Sequence edits in a minibinder against a Fibrisoma carrier domain-containing protein

The target is a carrier domain-containing protein from Fibrisoma.

Target sequence, possibly a single domain of the protein: MTNDFDMTDSMNAPVRRMLREMGVRQEALTNEADLTLDLGLDSLDRIDLLVQLEIRYGIRIVDQEWHRLHTIRQMEYYVAEQIGRKRCLTSSLVKADIETAA

Starting binder sequence: NPPGSRFTIEVDVDGRRYTFTVDASLLAGRSPDFQRRASYYARRIARRPELAGPRLAAAVRRYRRTGDEEDLEALIVLLFAIALERAARQ

This is the structural model for those sequences.
Amino acid sequence: MTNDFDMTDSMNAPVRRMLREMGVRQEALTNEADLTLDLGLDSLDRIDLLVQLEIRYGIRIVDQEWHRLHTIRQMEYYVAEQIGRKRCLTSSLVKADIETAA
Amino acid sequence: NPPGSRFTIEVDVDGRRYTFTVDASLLAGRSPDFQRRASYYARRIARRPELAGPRLAAAVRRYRRTGDEEDLEALIVLLFAIALERAARQ
């Protein structure tokens, strides 16, 4: 991997990837883009983004912390930090399903 | 009783069980914007059915913490979306 790129600007960065899969145009995905004000995402879209990120990357996203984030840069930085903490959302979901599943 | 439009939807959130009864036929009485949102999310559930449970749990957790009307509406939209998707599978 080259040493000269900003991971928060990569089109393959986690949040940008999920937003493209949700139908957001690639040219709208700037670091400064506000998910609500610039991209028009509502509260369900933000929940959906959170859930997909947790499942795809095996991380836990704390809802209260997530809700304070507004721009792609902020969210990419947060998600990268969670990935680096090595949290495993898959283990947490499996444990919850076992303990509470009907 | 109406055919297959009424669903019981259960989700466990942090060790607490929630049960919702939703009649998909009542969607027609909601605003056009509400109906569009519910239909949109029903299609997303159909593409990735494994996400319906986690989405619902996240929406319940959010509303439980905030009590905000916007979060309640989001939860209700999602419940109709799940009911619509189930009705379409019959």

All structures and binding effects described here are computed predictions, and none has been measured.

1. The binder edits L51P and E70D are predicted to weaken binding greatly, so the starting sequence remains the working design. Binder L51, in helix 3, originally rests against target Q52 and I55, while binder E70, in helix 4, only grazes target S43. The edited binder cannot be placed reliably on the target. Proline lacks the backbone NH that a helix uses for hydrogen bonding, so distortion of helix 3 is a plausible cause.

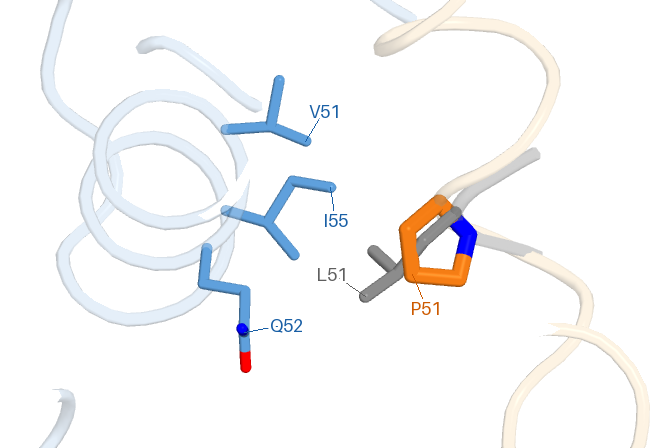
L51P laid onto the earlier design's pose near target V51, Q52 and I55, with the old side chain gray, the new one orange and target residues blue. Each close-up shows one of several predicted models, with close polar atoms joined by dashes; some don't hold up in repeat predictions, and the text doesn't count them.

2. For R37P with L51N, the predicted effect is strongly negative, and neither edit is kept. In the working design, R37 in helix 2 forms a salt bridge with target D42. No dependable complex emerges, but proline removes that positive charge and may bend the helix, while asparagine puts a polar group where leucine meets the hydrophobic target I55.

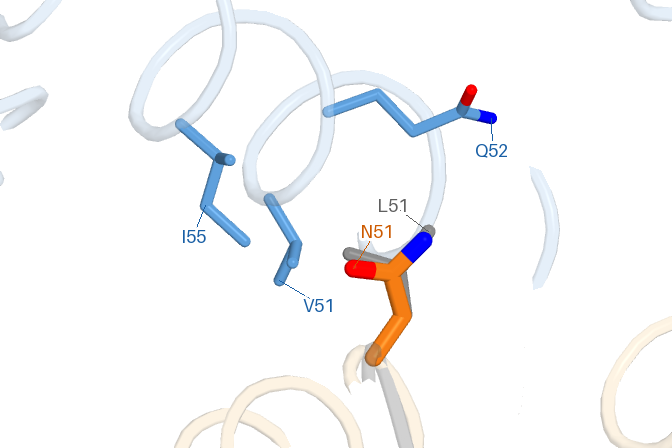
L51N laid onto the earlier design's pose, with target V51, Q52 and I55.

3. With A58P and R62Q, both in helix 3, the modelled interface deteriorates, and the edits are dropped. Beforehand, A58 lightly touches target I47 and V51, and R62 forms a salt bridge with target D63 and a hydrogen bond with target H67. The new binding geometry is uncertain. Either a proline within the helix or the lost charge could be responsible.

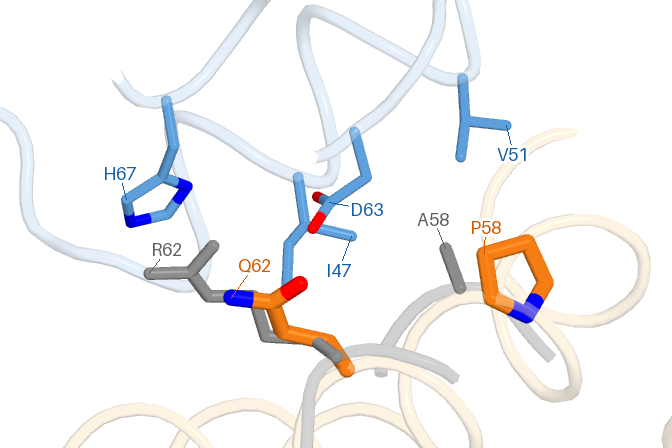
R62Q and A58P laid onto the earlier design's pose, with target I47, V51, D63 and H67.

4. D12Q and R55Y are predicted to strengthen binding greatly, and this becomes the working design. R55, in helix 3, pairs with target D48 and lies against target V51. Tyrosine gives up the salt bridge but packs against both residues and hydrogen-bonds to target D48 and Q52. Elsewhere, R37 gains contacts with target L44 and D45, while L51 loses its packing. Position 12, in strand 1, makes no lasting contact before or after, so the likelier explanation is that an aromatic ring with a polar tip suits this partly hydrophobic, partly polar patch.

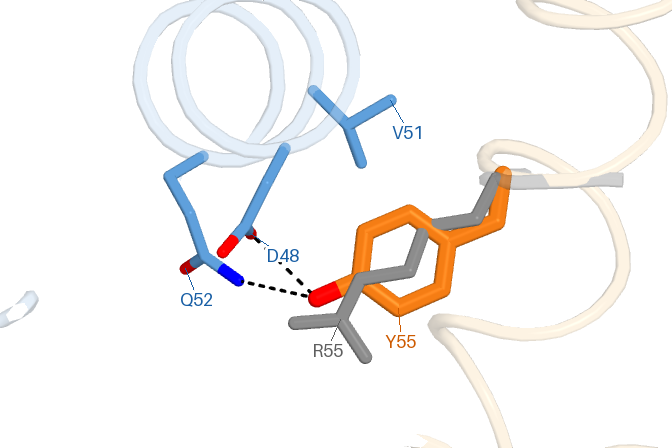
R55Y with target D48, V51 and Q52.

5. The predicted effect of D33R with Y55W is positive, and both edits are carried forward. In helix 2, D33 has no stable partner, whereas arginine forms a salt bridge with target D42. W55 retains the packing against target D48 and V51 and the hydrogen bond to target D48, though not the one to target Q52. Better charge matching and a broader ring may both help, and their contributions cannot be separated.

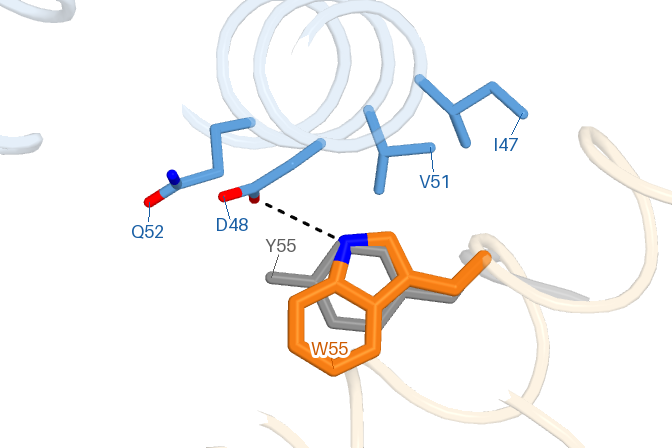
Y55W with target I47, D48, V51 and Q52.

6. R33D and D71N make the modelled interface deteriorate sharply and are discarded. In the working design, R33 pairs with target D42, and D71 in helix 4 hydrogen-bonds to target S43. The new contacts cannot be assigned. Aspartate at position 33 may be repelled by the acidic target, but earlier designs accommodate it, so replacing D71 with a neutral, weaker hydrogen-bond acceptor may also matter.

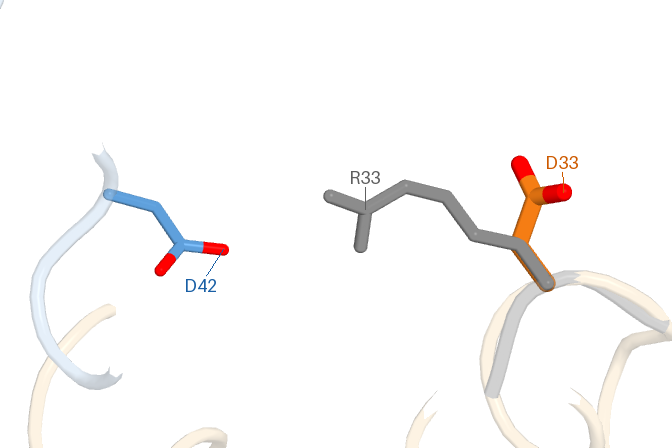
R33D laid onto the earlier design's pose, with target D42.

7. R33K and R44S leave predicted binding about the same, and the working design stands. These helix 2 arginines form salt bridges with target D42 and D48, respectively, and neither replacement holds a steady contact. Meanwhile, R37 gains packing against target L44, and Y41 gains a hydrogen bond to target D48. These contacts may compensate, or the lost salt bridges may contribute little, as is common for charges exposed to water.

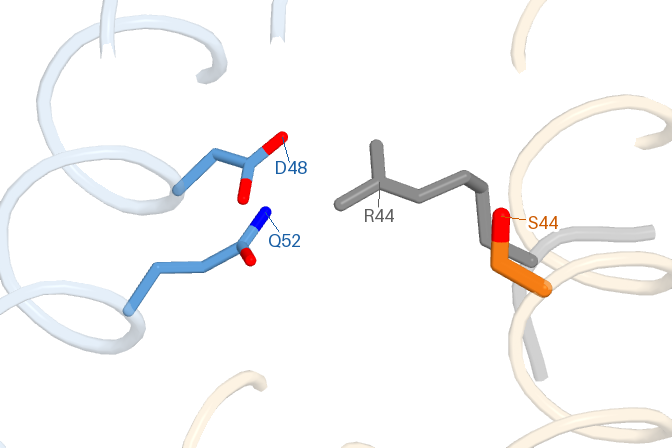
R44S with target D48 and Q52.

8. Together, A24P, Y41W and L51D are predicted to weaken binding substantially and are not adopted. In helix 2, W41 packs against target L44 and D48 as tyrosine does, but lacks its hydrogen bond to target D45. D51 trades light contact with target V51 and I55 for a hydrogen bond to target Q52, and R33 loses its salt bridge. Position 24 stays off the interface, though proline could disturb helix 1. The bulkier ring and the added negative charge are also possible causes.

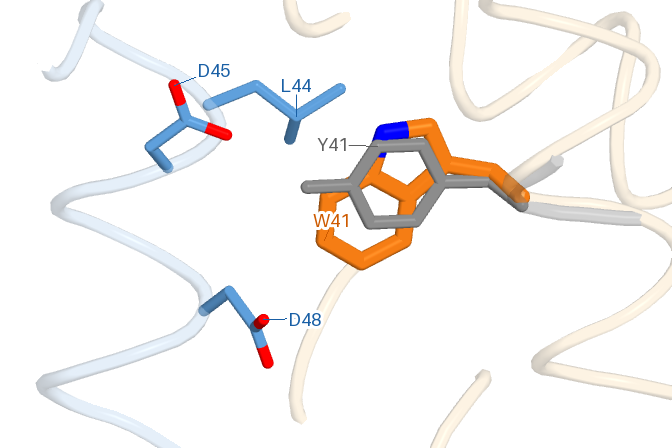
Y41W with target L44, D45 and D48.

9. Combining R37Y, Y41F and W55V has a large negative predicted effect, leaving the working design unchanged. No reliable arrangement is found for this complex. The edits remove the charge that pairs R37 with target D42 and D45, the hydroxyl of Y41, and the W55 ring that covers target D48 and V51. Losing so much complementarity to the acidic surface probably explains the result, but no single edit can be blamed.

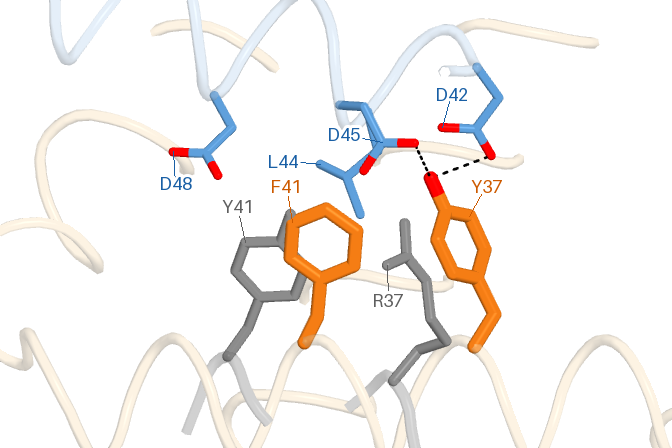
Y41F and R37Y with target D42, L44, D45 and D48.

10. With P54T and D71S, the modelled interface deteriorates severely, and both are set aside. P54 in helix 3 normally sits against target V51, and D71 bonds to target S43; where their replacements sit is uncertain. The rigid proline may help shape this part of the binder, and serine may be too short to replace aspartate. As in design 6, the edit at position 71 is not tested alone.

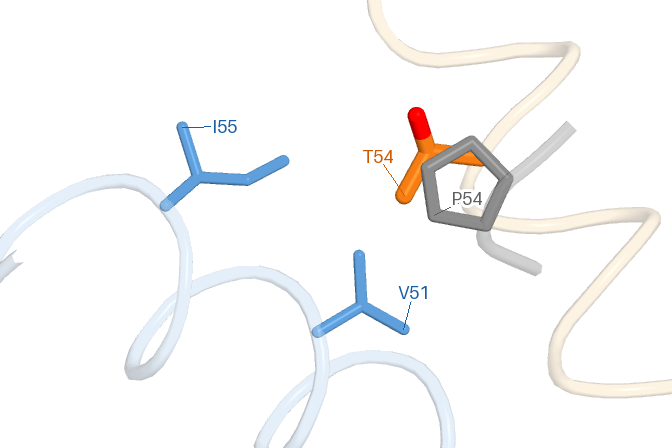
P54T with target V51 and I55.

11. R48H and A74I are predicted to weaken binding markedly and are not retained. The loop residue R48 only brushes target Q52 and I55, and histidine makes no persistent contact. In helix 4, I74 lies against target S43 and L44 just as alanine does, but nearby E70 loses its packing and backbone hydrogen bond with target S43. This suggests that the larger, branched side chain keeps helix 4 from seating closely.

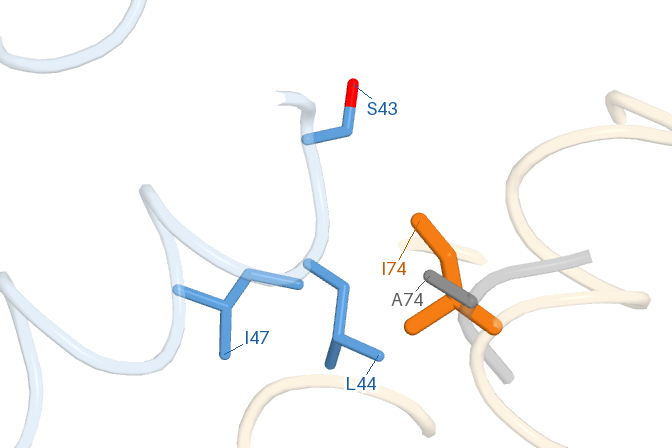
A74I with target S43, L44 and I47.

12. The predicted effect of L51P with A74L is strongly negative, so the working design stays. L51 is by now only marginally in contact with target V51 and I55, whereas A74 fits against target S43 and L44. The model gives no trustworthy placement after the edits. Leucine may crowd the space that alanine occupies, although L51P, shared with design 1, could account for the loss itself.

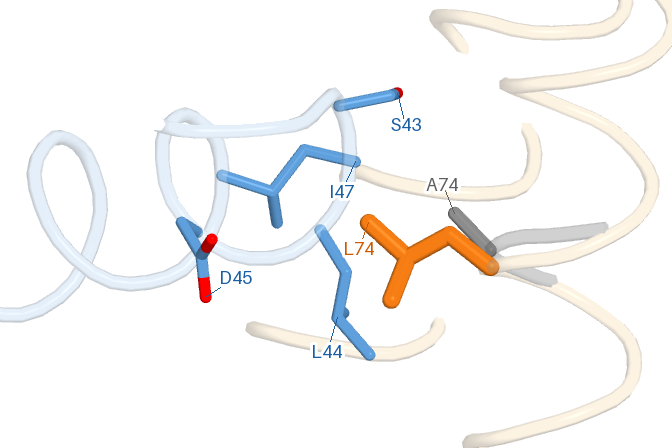
A74L laid onto the earlier design's pose, with target S43, L44, D45 and I47.

13. Y41P and E70F cause the modelled interface to deteriorate greatly, and neither is kept. Before the edits, Y41 contacts target L44, D45 and D48, and E70 hydrogen-bonds to the backbone of target S43. Afterwards the binder sits differently, with P41 against target I55 and F70 just reaching target R56. A disturbed helix 2 and the loss of these polar contacts may make the original arrangement unfavorable.

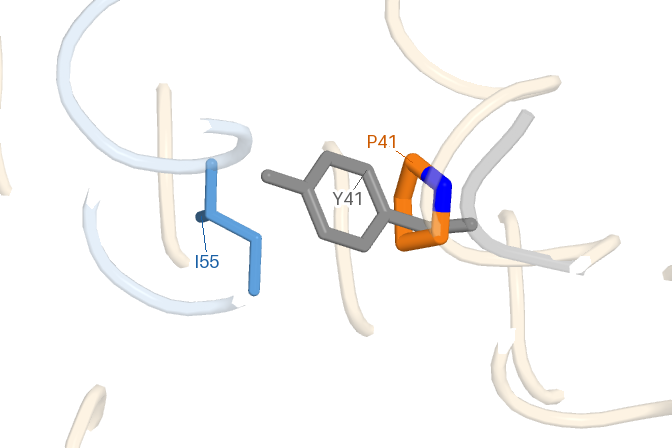
Y41P with target I55, the old binder laid onto the new pose.

14. Y41K with P54G is predicted to weaken binding by a wide margin, and the pair is dropped. The original rings pack against the target, Y41 on target L44 and D48 and P54 on target V51, and the edited binder has no well-defined position. Lysine seemingly cannot substitute for a flat ring despite the nearby acids, or glycine may leave helix 3 too flexible.

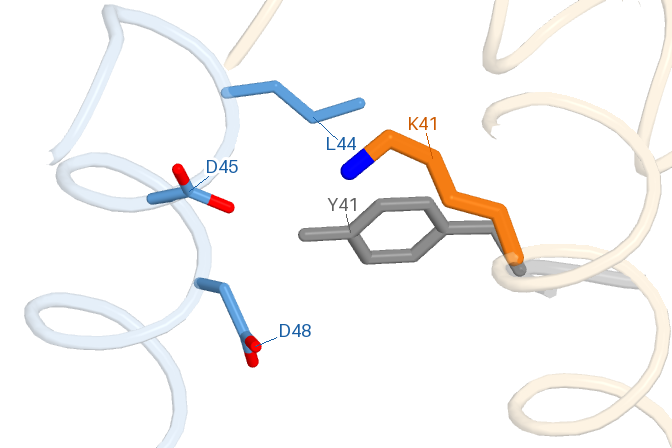
Y41K laid onto the earlier design's pose, with target L44, D45 and D48.

15. For R48Q, P54M and A74Q, the predicted effect is large and negative, and the working design is retained. R48 is peripheral, but P54 contacts target V51 and A74 contacts target S43 and L44. The new complex is too uncertain to interpret. Both compact residues give way to long side chains, so a poorer fit is plausible, in keeping with designs 11 and 12.

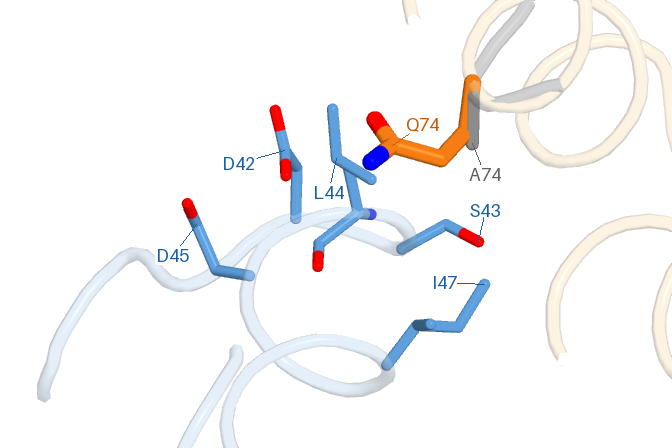
A74Q laid onto the earlier design's pose, with target D42, S43, L44, D45 and I47.

16. With Y41F, R47T and R62A, the modelled interface improves, and all three enter the working design. F41 keeps the packing against target L44 and D48 without the hydrogen bond to target D45. Position 47, in helix 2, has no stable contact either way, and A62 gives up the arginine's contacts with target D63 and H67. In exchange, R37 packs against target L44 and R61 against target D63, although E70 approaches the like-charged target D42. These contacts do not clearly explain the gain. They do suggest that the Y41 hydroxyl and R62 are dispensable, which shifts suspicion to the accompanying edits in designs 3 and 9.

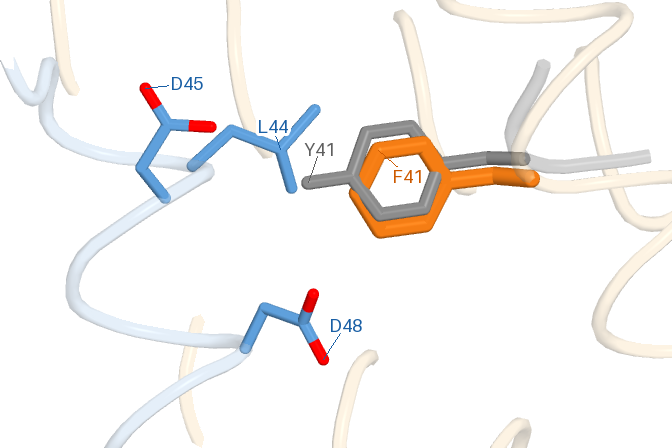
Y41F with target L44, D45 and D48.

17. F41H and L51M are predicted to weaken binding greatly and are not carried forward. H41 still meets target L44 but no longer target D48, while M51 rests more fully on target I55 than leucine does. The binder shifts: R33 loses its salt bridge to target D42, and R37 its contacts with target L44 and D45. The smaller, more polar ring may anchor helix 2 less well, or methionine may draw the binder toward target I55.

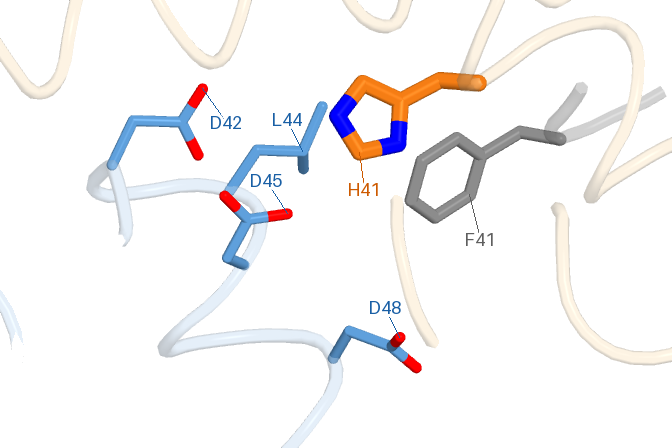
F41H with target D42, L44, D45 and D48.

18. W55I and R61E have a strongly negative predicted effect, and the working design is unchanged. I55 still packs against target D48 and V51 but cannot donate tryptophan's hydrogen bond to target D48. In helix 3, R61 contacts target D63 while lying near the positive target R60; glutamate instead puts a negative charge beside target D63. Both the lost indole ring and the new repulsion could contribute.

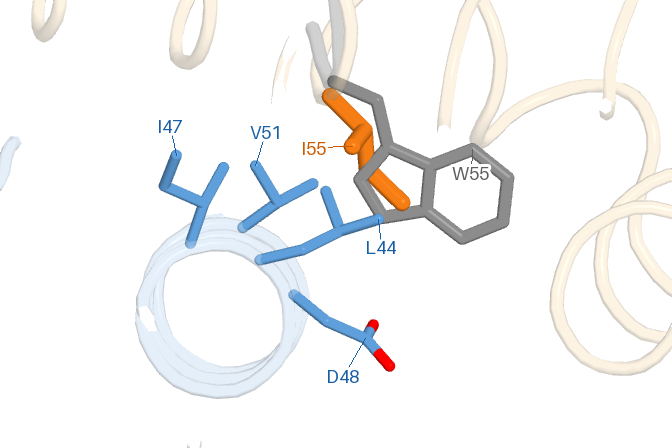
W55I with target L44, I47, D48 and V51.

19. With A58V and E70Q, predicted binding is essentially unchanged, and the edits are not adopted. Where A58 only skims target I47 and V51, valine packs against target I47 and L50. Q70 removes the like charge beside target D42 but loses the backbone hydrogen bond to target S43. The salt bridge with target D63 passes from binder R65 to R61, and R37 loses its packing against target L44. The gains and losses appear to cancel.

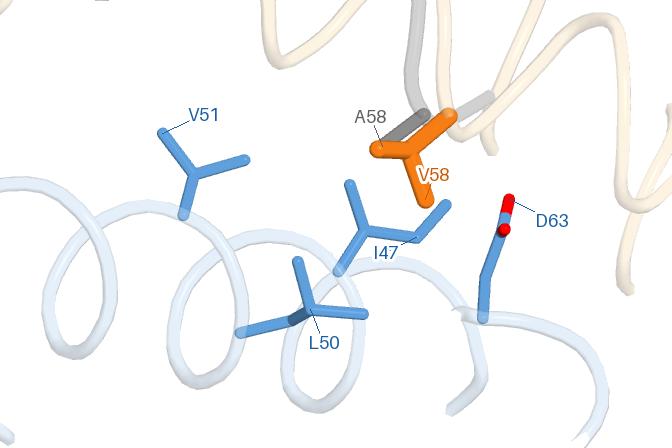
A58V with target I47, L50, V51 and D63.

The best design overall is design 16, which is predicted to bind far more strongly than the starting binder. It differs from the start by D12Q, D33R, Y41F, R47T, R55W and R62A.

Final binder sequence: NPPGSRFTIEVQVDGRRYTFTVDASLLAGRSPRFQRRASYFARRIATRPELAGPWLAAAVRAYRRTGDEEDLEALIVLLFAIALERAARQ

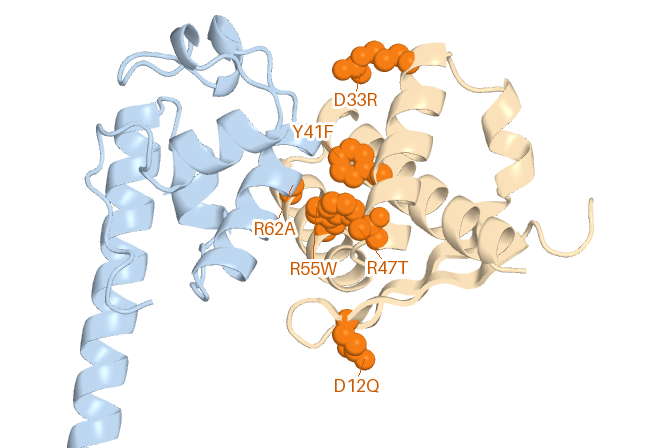
The whole final complex, with the target pale blue, the binder pale orange and side chains that differ from the start as orange spheres.

The predictions favor a binder that covers the hydrophobic target residues L44 and V51 while offering positive charges or hydrogen-bond donors to target D42, D45 and D48. Because every design combines edits, the preferences at individual positions are inferences. At the center, binder position 55 favors an aromatic residue that can donate a hydrogen bond, tryptophan or tyrosine, and position 41 favors phenylalanine or tyrosine against target L44 and D48. Compact residues appear to suit the close approaches, with P54 against target V51 and A74 against target S43 and L44. Binder V77 and L78 complete the hydrophobic cover of target L44.

Around this center, the predictions favor keeping R37 opposite target D42 and D45, and D71 as a partner for target S43. Binder R33, R44 and E70 add polar contacts but seem replaceable, and position 58 accepts alanine or valine. Near target D63, binder R61 and R65 provide contact without any need for R62.

The predictions disfavor new prolines in the binder's helices, larger residues at position 74, valine or isoleucine at 55, and tryptophan, histidine or lysine at 41. They also argue against introducing acidic residues near the target's aspartates. L51 is best left in place, since every design that replaces it is predicted to bind much more weakly, although its light contacts in the final complex do not explain why.